# Refining a nanobody against bacterial TsaE

The starting design was a 120-residue nanobody, modelled with all three complementarity-determining regions (CDRs) resting against the bacterial tRNA threonylcarbamoyladenosine biosynthesis protein TsaE. All structures and binding effects described here were computed, and none is an experimental finding.

Target sequence: MKGVHTTRSEEETFGLARRLASGFAGDEVVLLTGELGAGKTVFAKGVAAGAGVADTSRVSSPSFTLVNIYEGRHRVFHVDLYRLDRAQDILDLGWEDMIGRGIVLVEWAEKLPFAVEGLAVRIEPAGDDARRITIG

Starting nanobody: QVQLQESGGGLVQPGGSLRLSCTASESISSFMVIGWYRQISGKERELVARILTGDDYTDYSDSVKGRFTITRDNTKNTVYLQMNSLKRGDTAVYYCNAKQIRRSTFTEIWGQGTQVTVSS

Folding the sequences together gives this model.
Amino acid sequence: MKGVHTTRSEEETFGLARRLASGFAGDEVVLLTGELGAGKTVFAKGVAAGAGVADTSRVSSPSFTLVNIYEGRHRVFHVDLYRLDRAQDILDLGWEDMIGRGIVLVEWAEKLPFAVEGLAVRIEPAGDDARRITIG
Amino acid sequence: QVQLQESGGGLVQPGGSLRLSCTASESISSFMVIGWYRQISGKERELVARILTGDDYTDYSDSVKGRFTITRDNTKNTVYLQMNSLKRGDTAVYYCNAKQIRRSTFTEIWGQGTQVTVSS
């Protein structure tokens, strides 16, 4: 799935993410980057669906809770760094309890103040409702 | 395996200074955080100082704040702990510690430790 993809709707963005995550072993780290409104949460819903989460309508950005946990064929830790501006708060999110224990999906990964090895996914507007999604 | 090697420990009088070094077997830019813990005899291991590898955020325990300074030199894969105004209560084994996320694995790495003894 590495490469540049164009999607033309939220349904296509969801479907791309679902196909990607259907091949996951269940311990992947996914690092989502992109501007506000670029489609990161739609992509996150797709990943959860591909991981076997049955009701993705409950998947939402965990801005206030910082981390949401969904159970499917694989466990998904959904992390949103949007509201975190201090490096200490990001460091102290409990990475040890998430990494290797399920799929770790990080929205606003460009805010990470330290190295985290994972699958990079960058979502950019590409005119109208289209998105350019770079995986890898 | 990533390895951490401490050096610079020794015997020093109260009020004196020491500089500890921790050299990593690979680039420290690959770590989340690196720093020092210490174990005072009869006590649990405790954080002394830590530094992030992606910016210069530092964190110190209250007991050393203002006396100890952590710095890093990425070109030497080394982190330093400058310890000033040493007190007898600083006597401990000092351990370098790093945390890393690589290949879907969280790893905590410890050095072997270096003894610091503050005594007259």

Residues are numbered sequentially along each chain, without an antibody numbering scheme. In CDR1, M32 lay against target W95 and F114, and V33 against target L91. CDR2 reached from the target's helical residues A87, Q88 and L91 to its loop residues P113 and F114. CDR3 placed I101 and F106 against target W95 and I99 and made backbone hydrogen bonds with target G100 and E117.

## The three CDRs across the site

The first candidate carried R102M in CDR3, replacing an arginine that only grazed target E117. The substitution appeared inconsequential for predicted binding, so the starting design remained the parent sequence, the best design so far and the basis for the next candidate. Methionine settled against E117, as did binder R103, while binder S104 lost a hydrogen bond to target D27. These small changes may have offset one another.

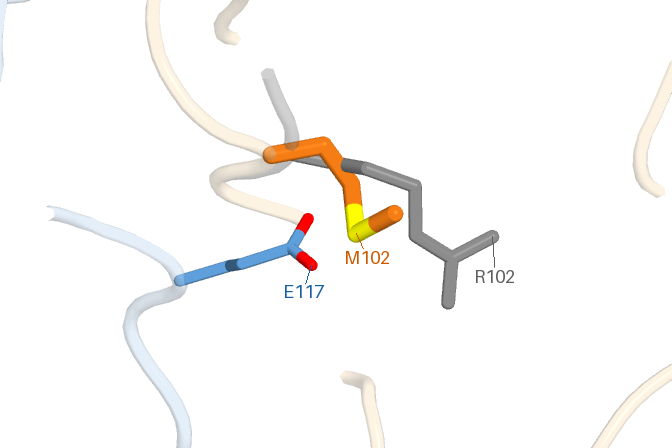
R102M beside target E117, with the old side chain gray, the new one orange and target residues blue, as in all the close-ups. Dashes in these pictures mark polar contacts in a single prediction; some don't hold up in repeat predictions, and the text doesn't count them.

V33S put a serine in CDR1 where valine had rested on target L91. The predicted effect on binding was a loss, and valine was kept. Serine found no lasting contact, and binder R50 lost both its contact with L91 and its salt bridge to target D92. A small polar side chain probably left the leucine poorly covered and unsettled nearby interactions.

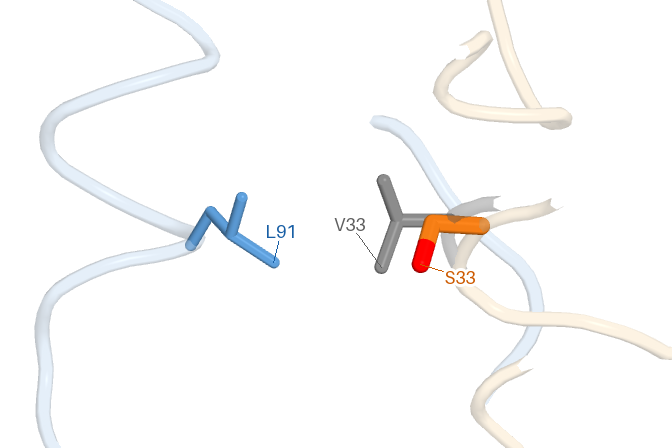
V33S beside target L91.

Y57D replaced a CDR2 tyrosine that lay against target A87 and Q88 and hydrogen-bonded to the latter. Following this substitution, the nanobody was predicted to bind more strongly, and the candidate became the parent sequence. Aspartate kept the A87 contact and the hydrogen bond, while Q88 gained a hydrogen bond from binder R50 and a contact with binder D59. The shorter side chain may have let its neighbours approach the helix.

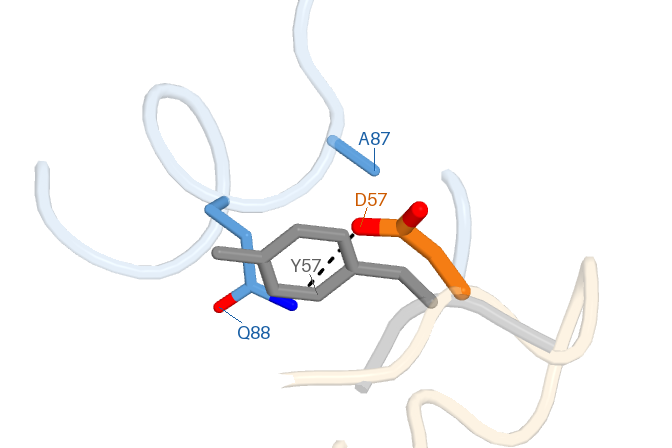
Y57D with target A87 and Q88.

F106R exchanged the CDR3 phenylalanine lying across target W95, E96 and I99 for arginine. In the predictions, this variant performed far worse than the parent sequence and was discarded. It could not be placed reliably on the target, so its contacts were unknown. Although arginine can pair with glutamate, the aromatic ring's fit against tryptophan and isoleucine probably mattered much more.

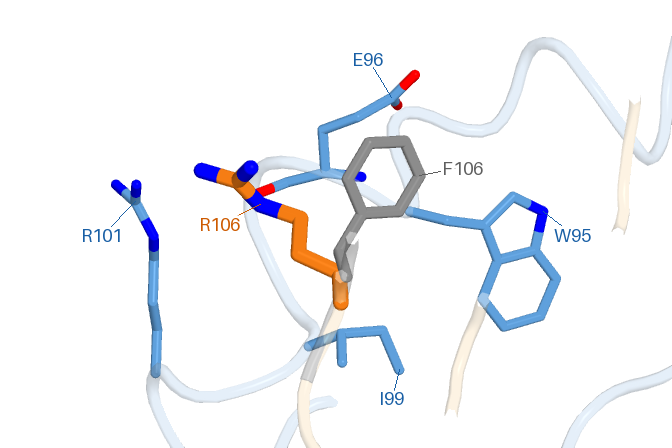
F106R with target W95, E96, I99 and R101.

## CDR2 and the surrounding contacts

L52I altered a CDR2 leucine that, in the current parent sequence, contacted target A87, P113 and F114. The substitution appeared beneficial to modelled binding and was carried forward. Isoleucine held those contacts and also reached target Q88 and L91, although binder D57 lost its hydrogen bond to Q88. The two side chains have the same size but branch differently, which suggests a better fit between helix and loop.

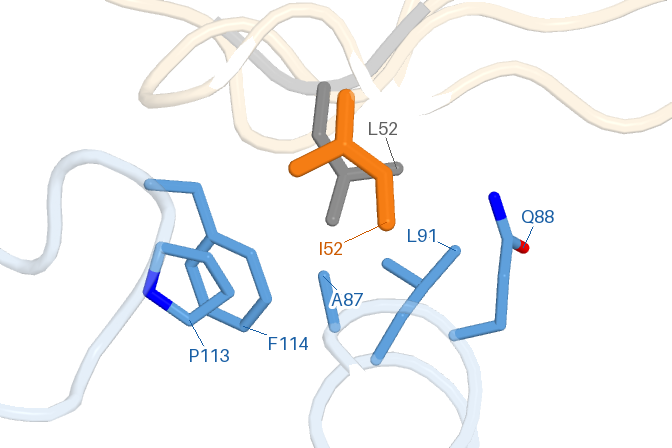
L52I among target A87, Q88, L91, P113 and F114.

D55A removed the charge from a CDR2 residue in marginal contact with target A87 and P113. The prediction for binding was no change, and the parent sequence stood. Alanine formed a main-chain hydrogen bond with the backbone of P113. Such a bond needs no particular side chain, and its appearance brought no evident advantage.

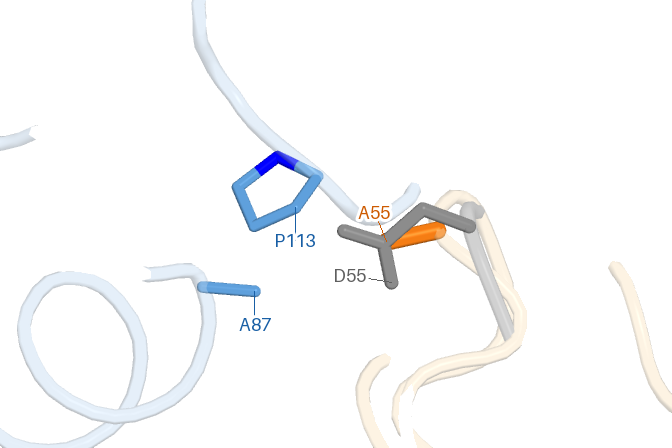
D55A near target A87 and P113.

The next candidate combined S30T, I52T, R102K and T105S. Binder I52 had been seated among target A87, Q88, L91, P113 and F114, whereas binder S30, R102 and T105 only brushed target A115, E117 and I99, respectively. With these substitutions, the nanobody was expected to bind more weakly, and none was kept. T52 made only glancing contact with the same neighbours, and the other three positions stayed peripheral. Lost hydrophobic packing at position 52 was a plausible cause, though it was not isolated.

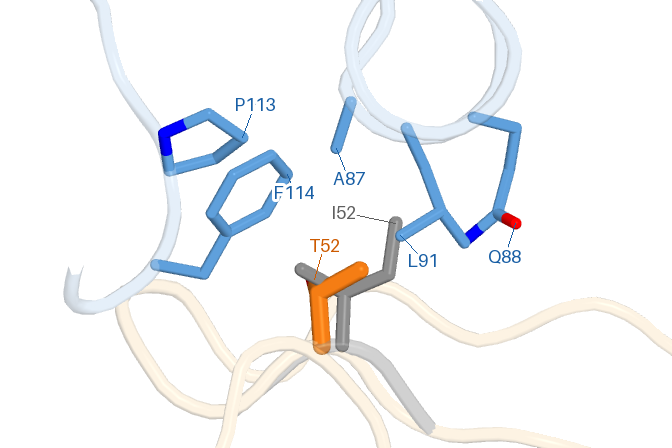
I52T among target A87, Q88, L91, P113 and F114.

V33L, R50K, D59Y and I101R were also introduced together. Binder V33 had contacted target L91; R50 had engaged target Q88, L91 and D92; D59 had met target Q88; and I101 had nestled among target W95, I99 and V116. The variant was predicted to perform far worse than the parent sequence and was dropped. No dependable bound arrangement emerged. Placing a charge in the hydrophobic surroundings of binder position 101 may have been costly, but any of the four changes could have contributed.

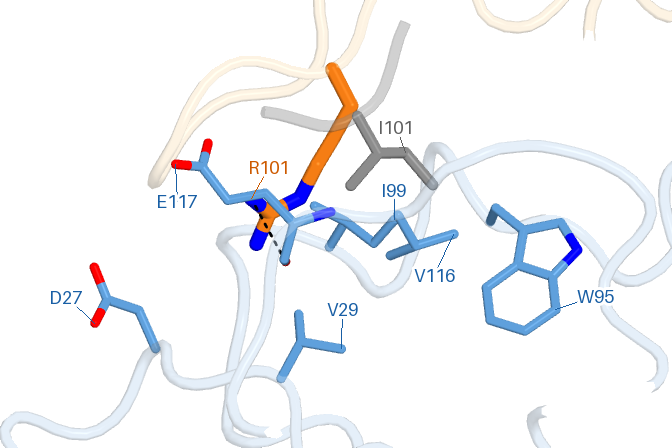
I101R with target D27, V29, W95, I99, V116 and E117.

D56N neutralized a CDR2 aspartate that had no consistent contact with the target. It appeared to make no difference to predicted binding and was not retained. Asparagine likewise found no partner, as might be expected of a position outside the interface.

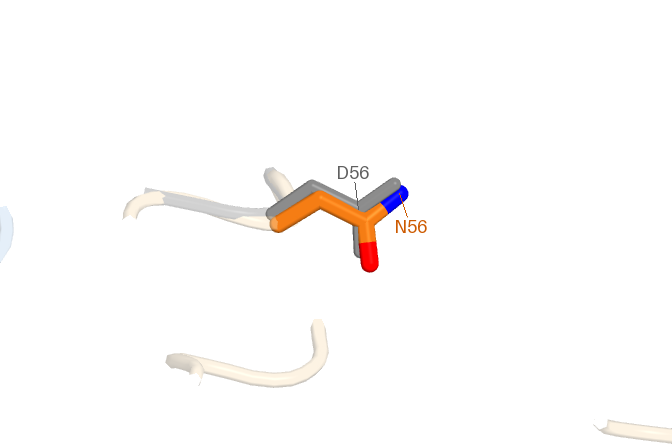
D56N, with no target residue close enough to be drawn.

## The target's acidic loops and helical face

R103F changed a CDR3 residue that hydrogen-bonded to target E117 through its backbone. The computed verdict on binding was no change, so arginine stayed. Phenylalanine made a backbone hydrogen bond to E117 and leaned on target E117 and G118. Elsewhere, binder E108 came close to target E96, and repulsion between these acids may have cancelled any benefit from the added packing.

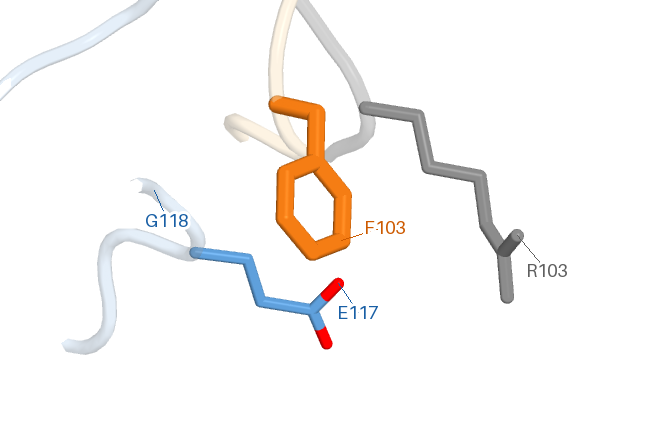
R103F beside target E117 and G118.

D57N replaced the CDR2 aspartate resting on target A87 with its neutral amide. Afterward, the nanobody was predicted to bind about as strongly as before, and aspartate was retained. Asparagine made the same A87 contact. This suggests that the earlier gain over tyrosine owed more to a compact polar side chain than to negative charge.

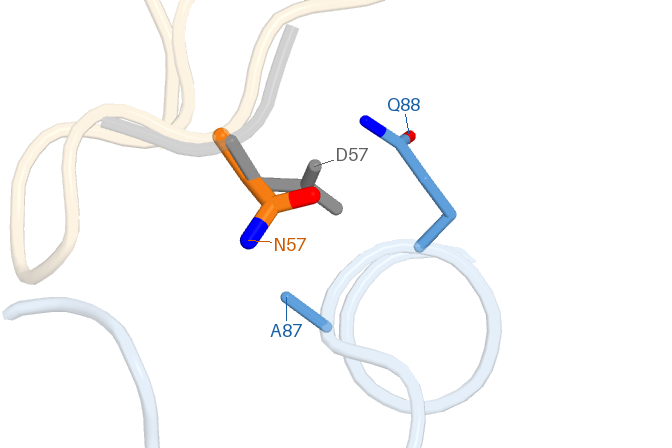
D57N with target A87 and Q88.

R50G removed a CDR2 side chain that hydrogen-bonded to target Q88, lay along target L91 and formed a salt bridge with target D92. The variant fared far worse than the parent sequence in the predictions and was set aside. No trustworthy complex was obtained. Glycine could supply none of those side-chain interactions, and its flexibility may also have loosened the base of CDR2.

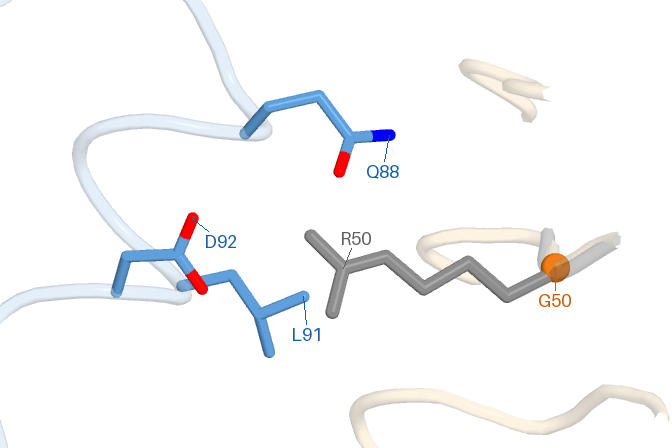
R50G laid onto the parent sequence's pose, with target Q88, L91 and D92.

Another candidate joined M32W and F106H to the reversions I52L and D57Y. Binder M32 had touched target L91, W95 and F114, and F106 had covered target W95, E96 and I99. Binder I52 had bridged the helix and the target's P113 loop, with D57 against target A87. The combination appeared severely detrimental to predicted binding and was not adopted. Its placement was too uncertain to assign contacts. It undid two favourable substitutions and changed two partners of W95, so no single change could be blamed.

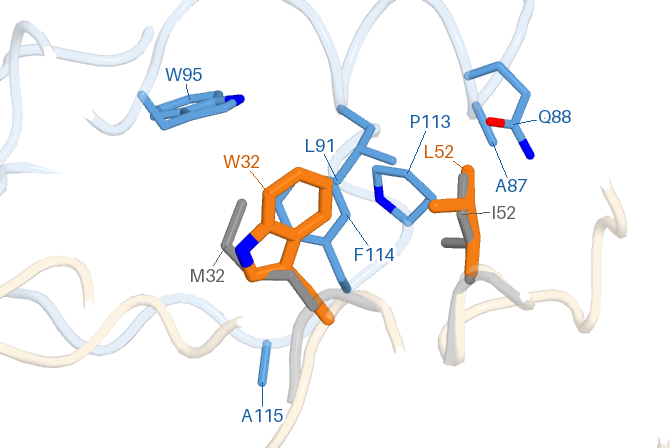
I52L and M32W laid onto the parent sequence's pose, with target A87, Q88, L91, W95, P113, F114 and A115.

S104R lengthened a CDR3 residue that sat against target D27 and hydrogen-bonded to the backbones of target D27 and G100. The predicted result was no change in binding, and serine remained. Arginine preserved the G100 bond and formed salt bridges with target D27 and E28. Such pairs often repay little more than the cost of displacing water and ordering a long side chain, which may have been the case here.

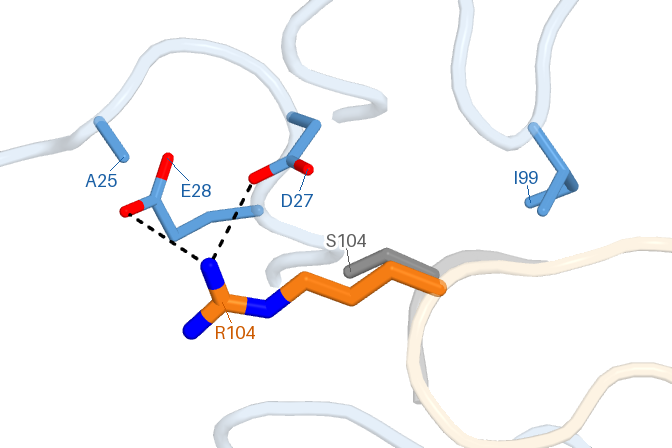
S104R with target A25, D27, E28 and I99.

## The hydrophobic surface and its rim

F31L, I52Y, D55N and K99R were made in one candidate. Binder F31 had skimmed target F114 and A115, D55 had skimmed target A87 and P113, and K99 had lacked a stable partner. Only binder I52 had been closely engaged, with target A87, Q88, L91, P113 and F114. Following these substitutions, the nanobody was predicted to bind more strongly, and all four entered the parent sequence.

Y52 kept all of isoleucine's partners, N55 settled against target P113, L31 remained marginal, and R99 just reached target L91. The gain came even though binder R50 lost its polar bonds to target Q88 and D92, and binder M32 lost contact with L91. Tyrosine may have filled the space between helix and loop more fully, but this candidate could not apportion the credit.

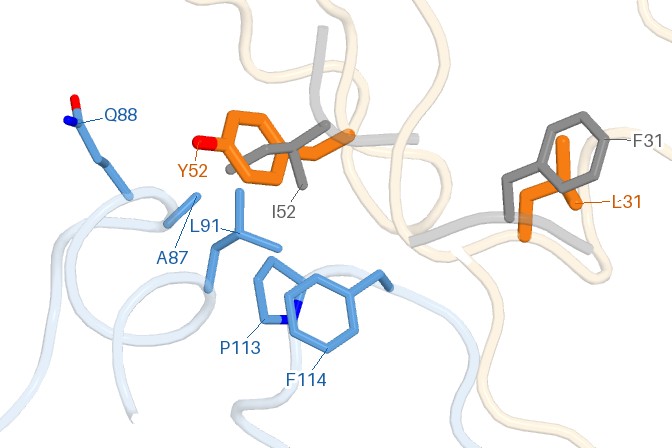
I52Y and F31L with target A87, Q88, L91, P113 and F114.

F106Y added a hydroxyl to the CDR3 ring that covered target W95, E96 and I99. The variant's predicted performance was on par with the parent sequence, which kept phenylalanine. Tyrosine met the same target residues. Taken with the arginine result, this suggests that the large aromatic ring was the useful feature and the hydroxyl was merely tolerated.

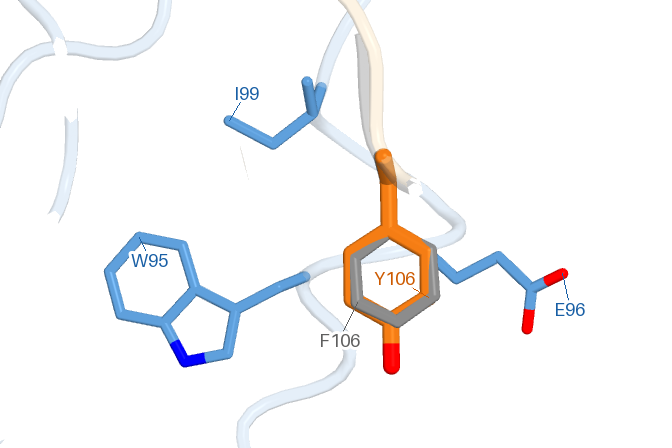
F106Y with target W95, E96 and I99.

Y52L restored the original CDR2 leucine where tyrosine had contacted target A87, Q88, L91, P113 and F114. The substitution appeared detrimental to computed binding, so tyrosine stayed. Leucine no longer engaged Q88 or F114. Binder R50 recovered its hydrogen bond and salt bridge, and binder M32 its L91 contact, but these did not compensate. Broad coverage by position 52 therefore seemed more valuable than the recovered interactions.

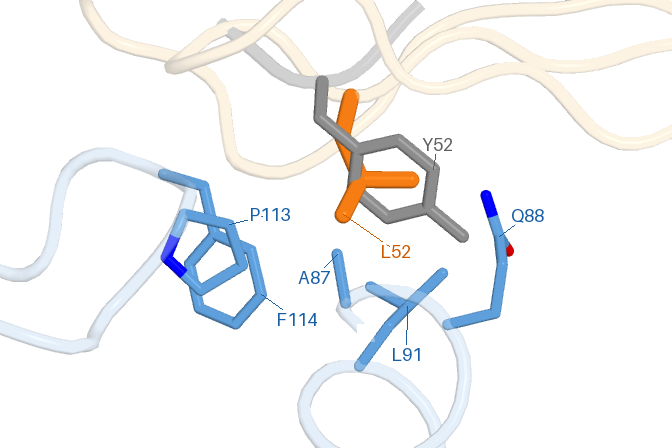
Y52L among target A87, Q88, L91, P113 and F114.

S30D introduced a charge in CDR1 where serine had lightly touched target A115. The modelled effect on binding was no change, and serine was kept. Aspartate's contact with A115 was equally slight, so this position probably lay too far out on the rim for the charge to matter.

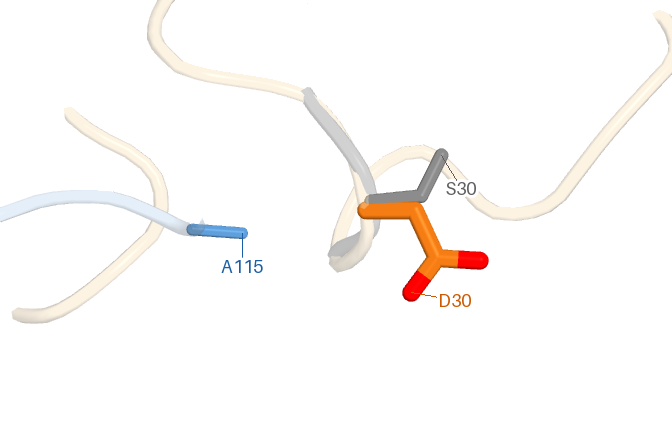
S30D near target A115.

## The interface as a whole

The best design was the candidate that introduced F31L, I52Y, D55N and K99R. It differed from the start by F31L, L52Y, D55N, Y57D and K99R. Its predicted binding was far better than that of the starting design, and its interface was modelled with confidence.

Final nanobody: QVQLQESGGGLVQPGGSLRLSCTASESISSLMVIGWYRQISGKERELVARIYTGNDDTDYSDSVKGRFTITRDNTKNTVYLQMNSLKRGDTAVYYCNARQIRRSTFTEIWGQGTQVTVSS

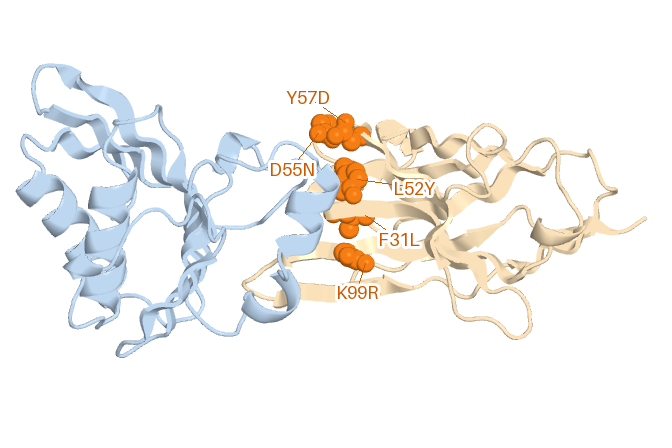
The final complex, with the target pale blue, the binder pale orange and the side chains that differ from the start as orange spheres.

The predictions favoured a binder that covered the target's hydrophobic surface around L91, W95, I99 and F114. Binder position 52 did best with a side chain spanning helix and loop: isoleucine and tyrosine each outperformed leucine. Position 106 suited phenylalanine or tyrosine, and position 33 suited nonpolar valine. Arginine was strongly preferred to glycine at position 50, although the best design used it against target L91 without the salt bridge. At position 57, a compact aspartate or asparagine served well. Binder M32 and I101 completed the hydrophobic cover, though neither was varied alone, and the backbones of binder G54, I101, R103 and S104 supplied hydrogen bonds to the target's loops.

The changes to avoid, according to the predictions, were serine at binder position 33, glycine at 50, arginine at 106, a return to tyrosine at 57 and, less certainly, threonine at 52 or arginine at 101. Single substitutions at positions 30, 55, 56, 102, 103 and 104 made little difference, even when they added salt bridges. Close hydrophobic fit at the centre of the site was favoured over extra contacts at its edge.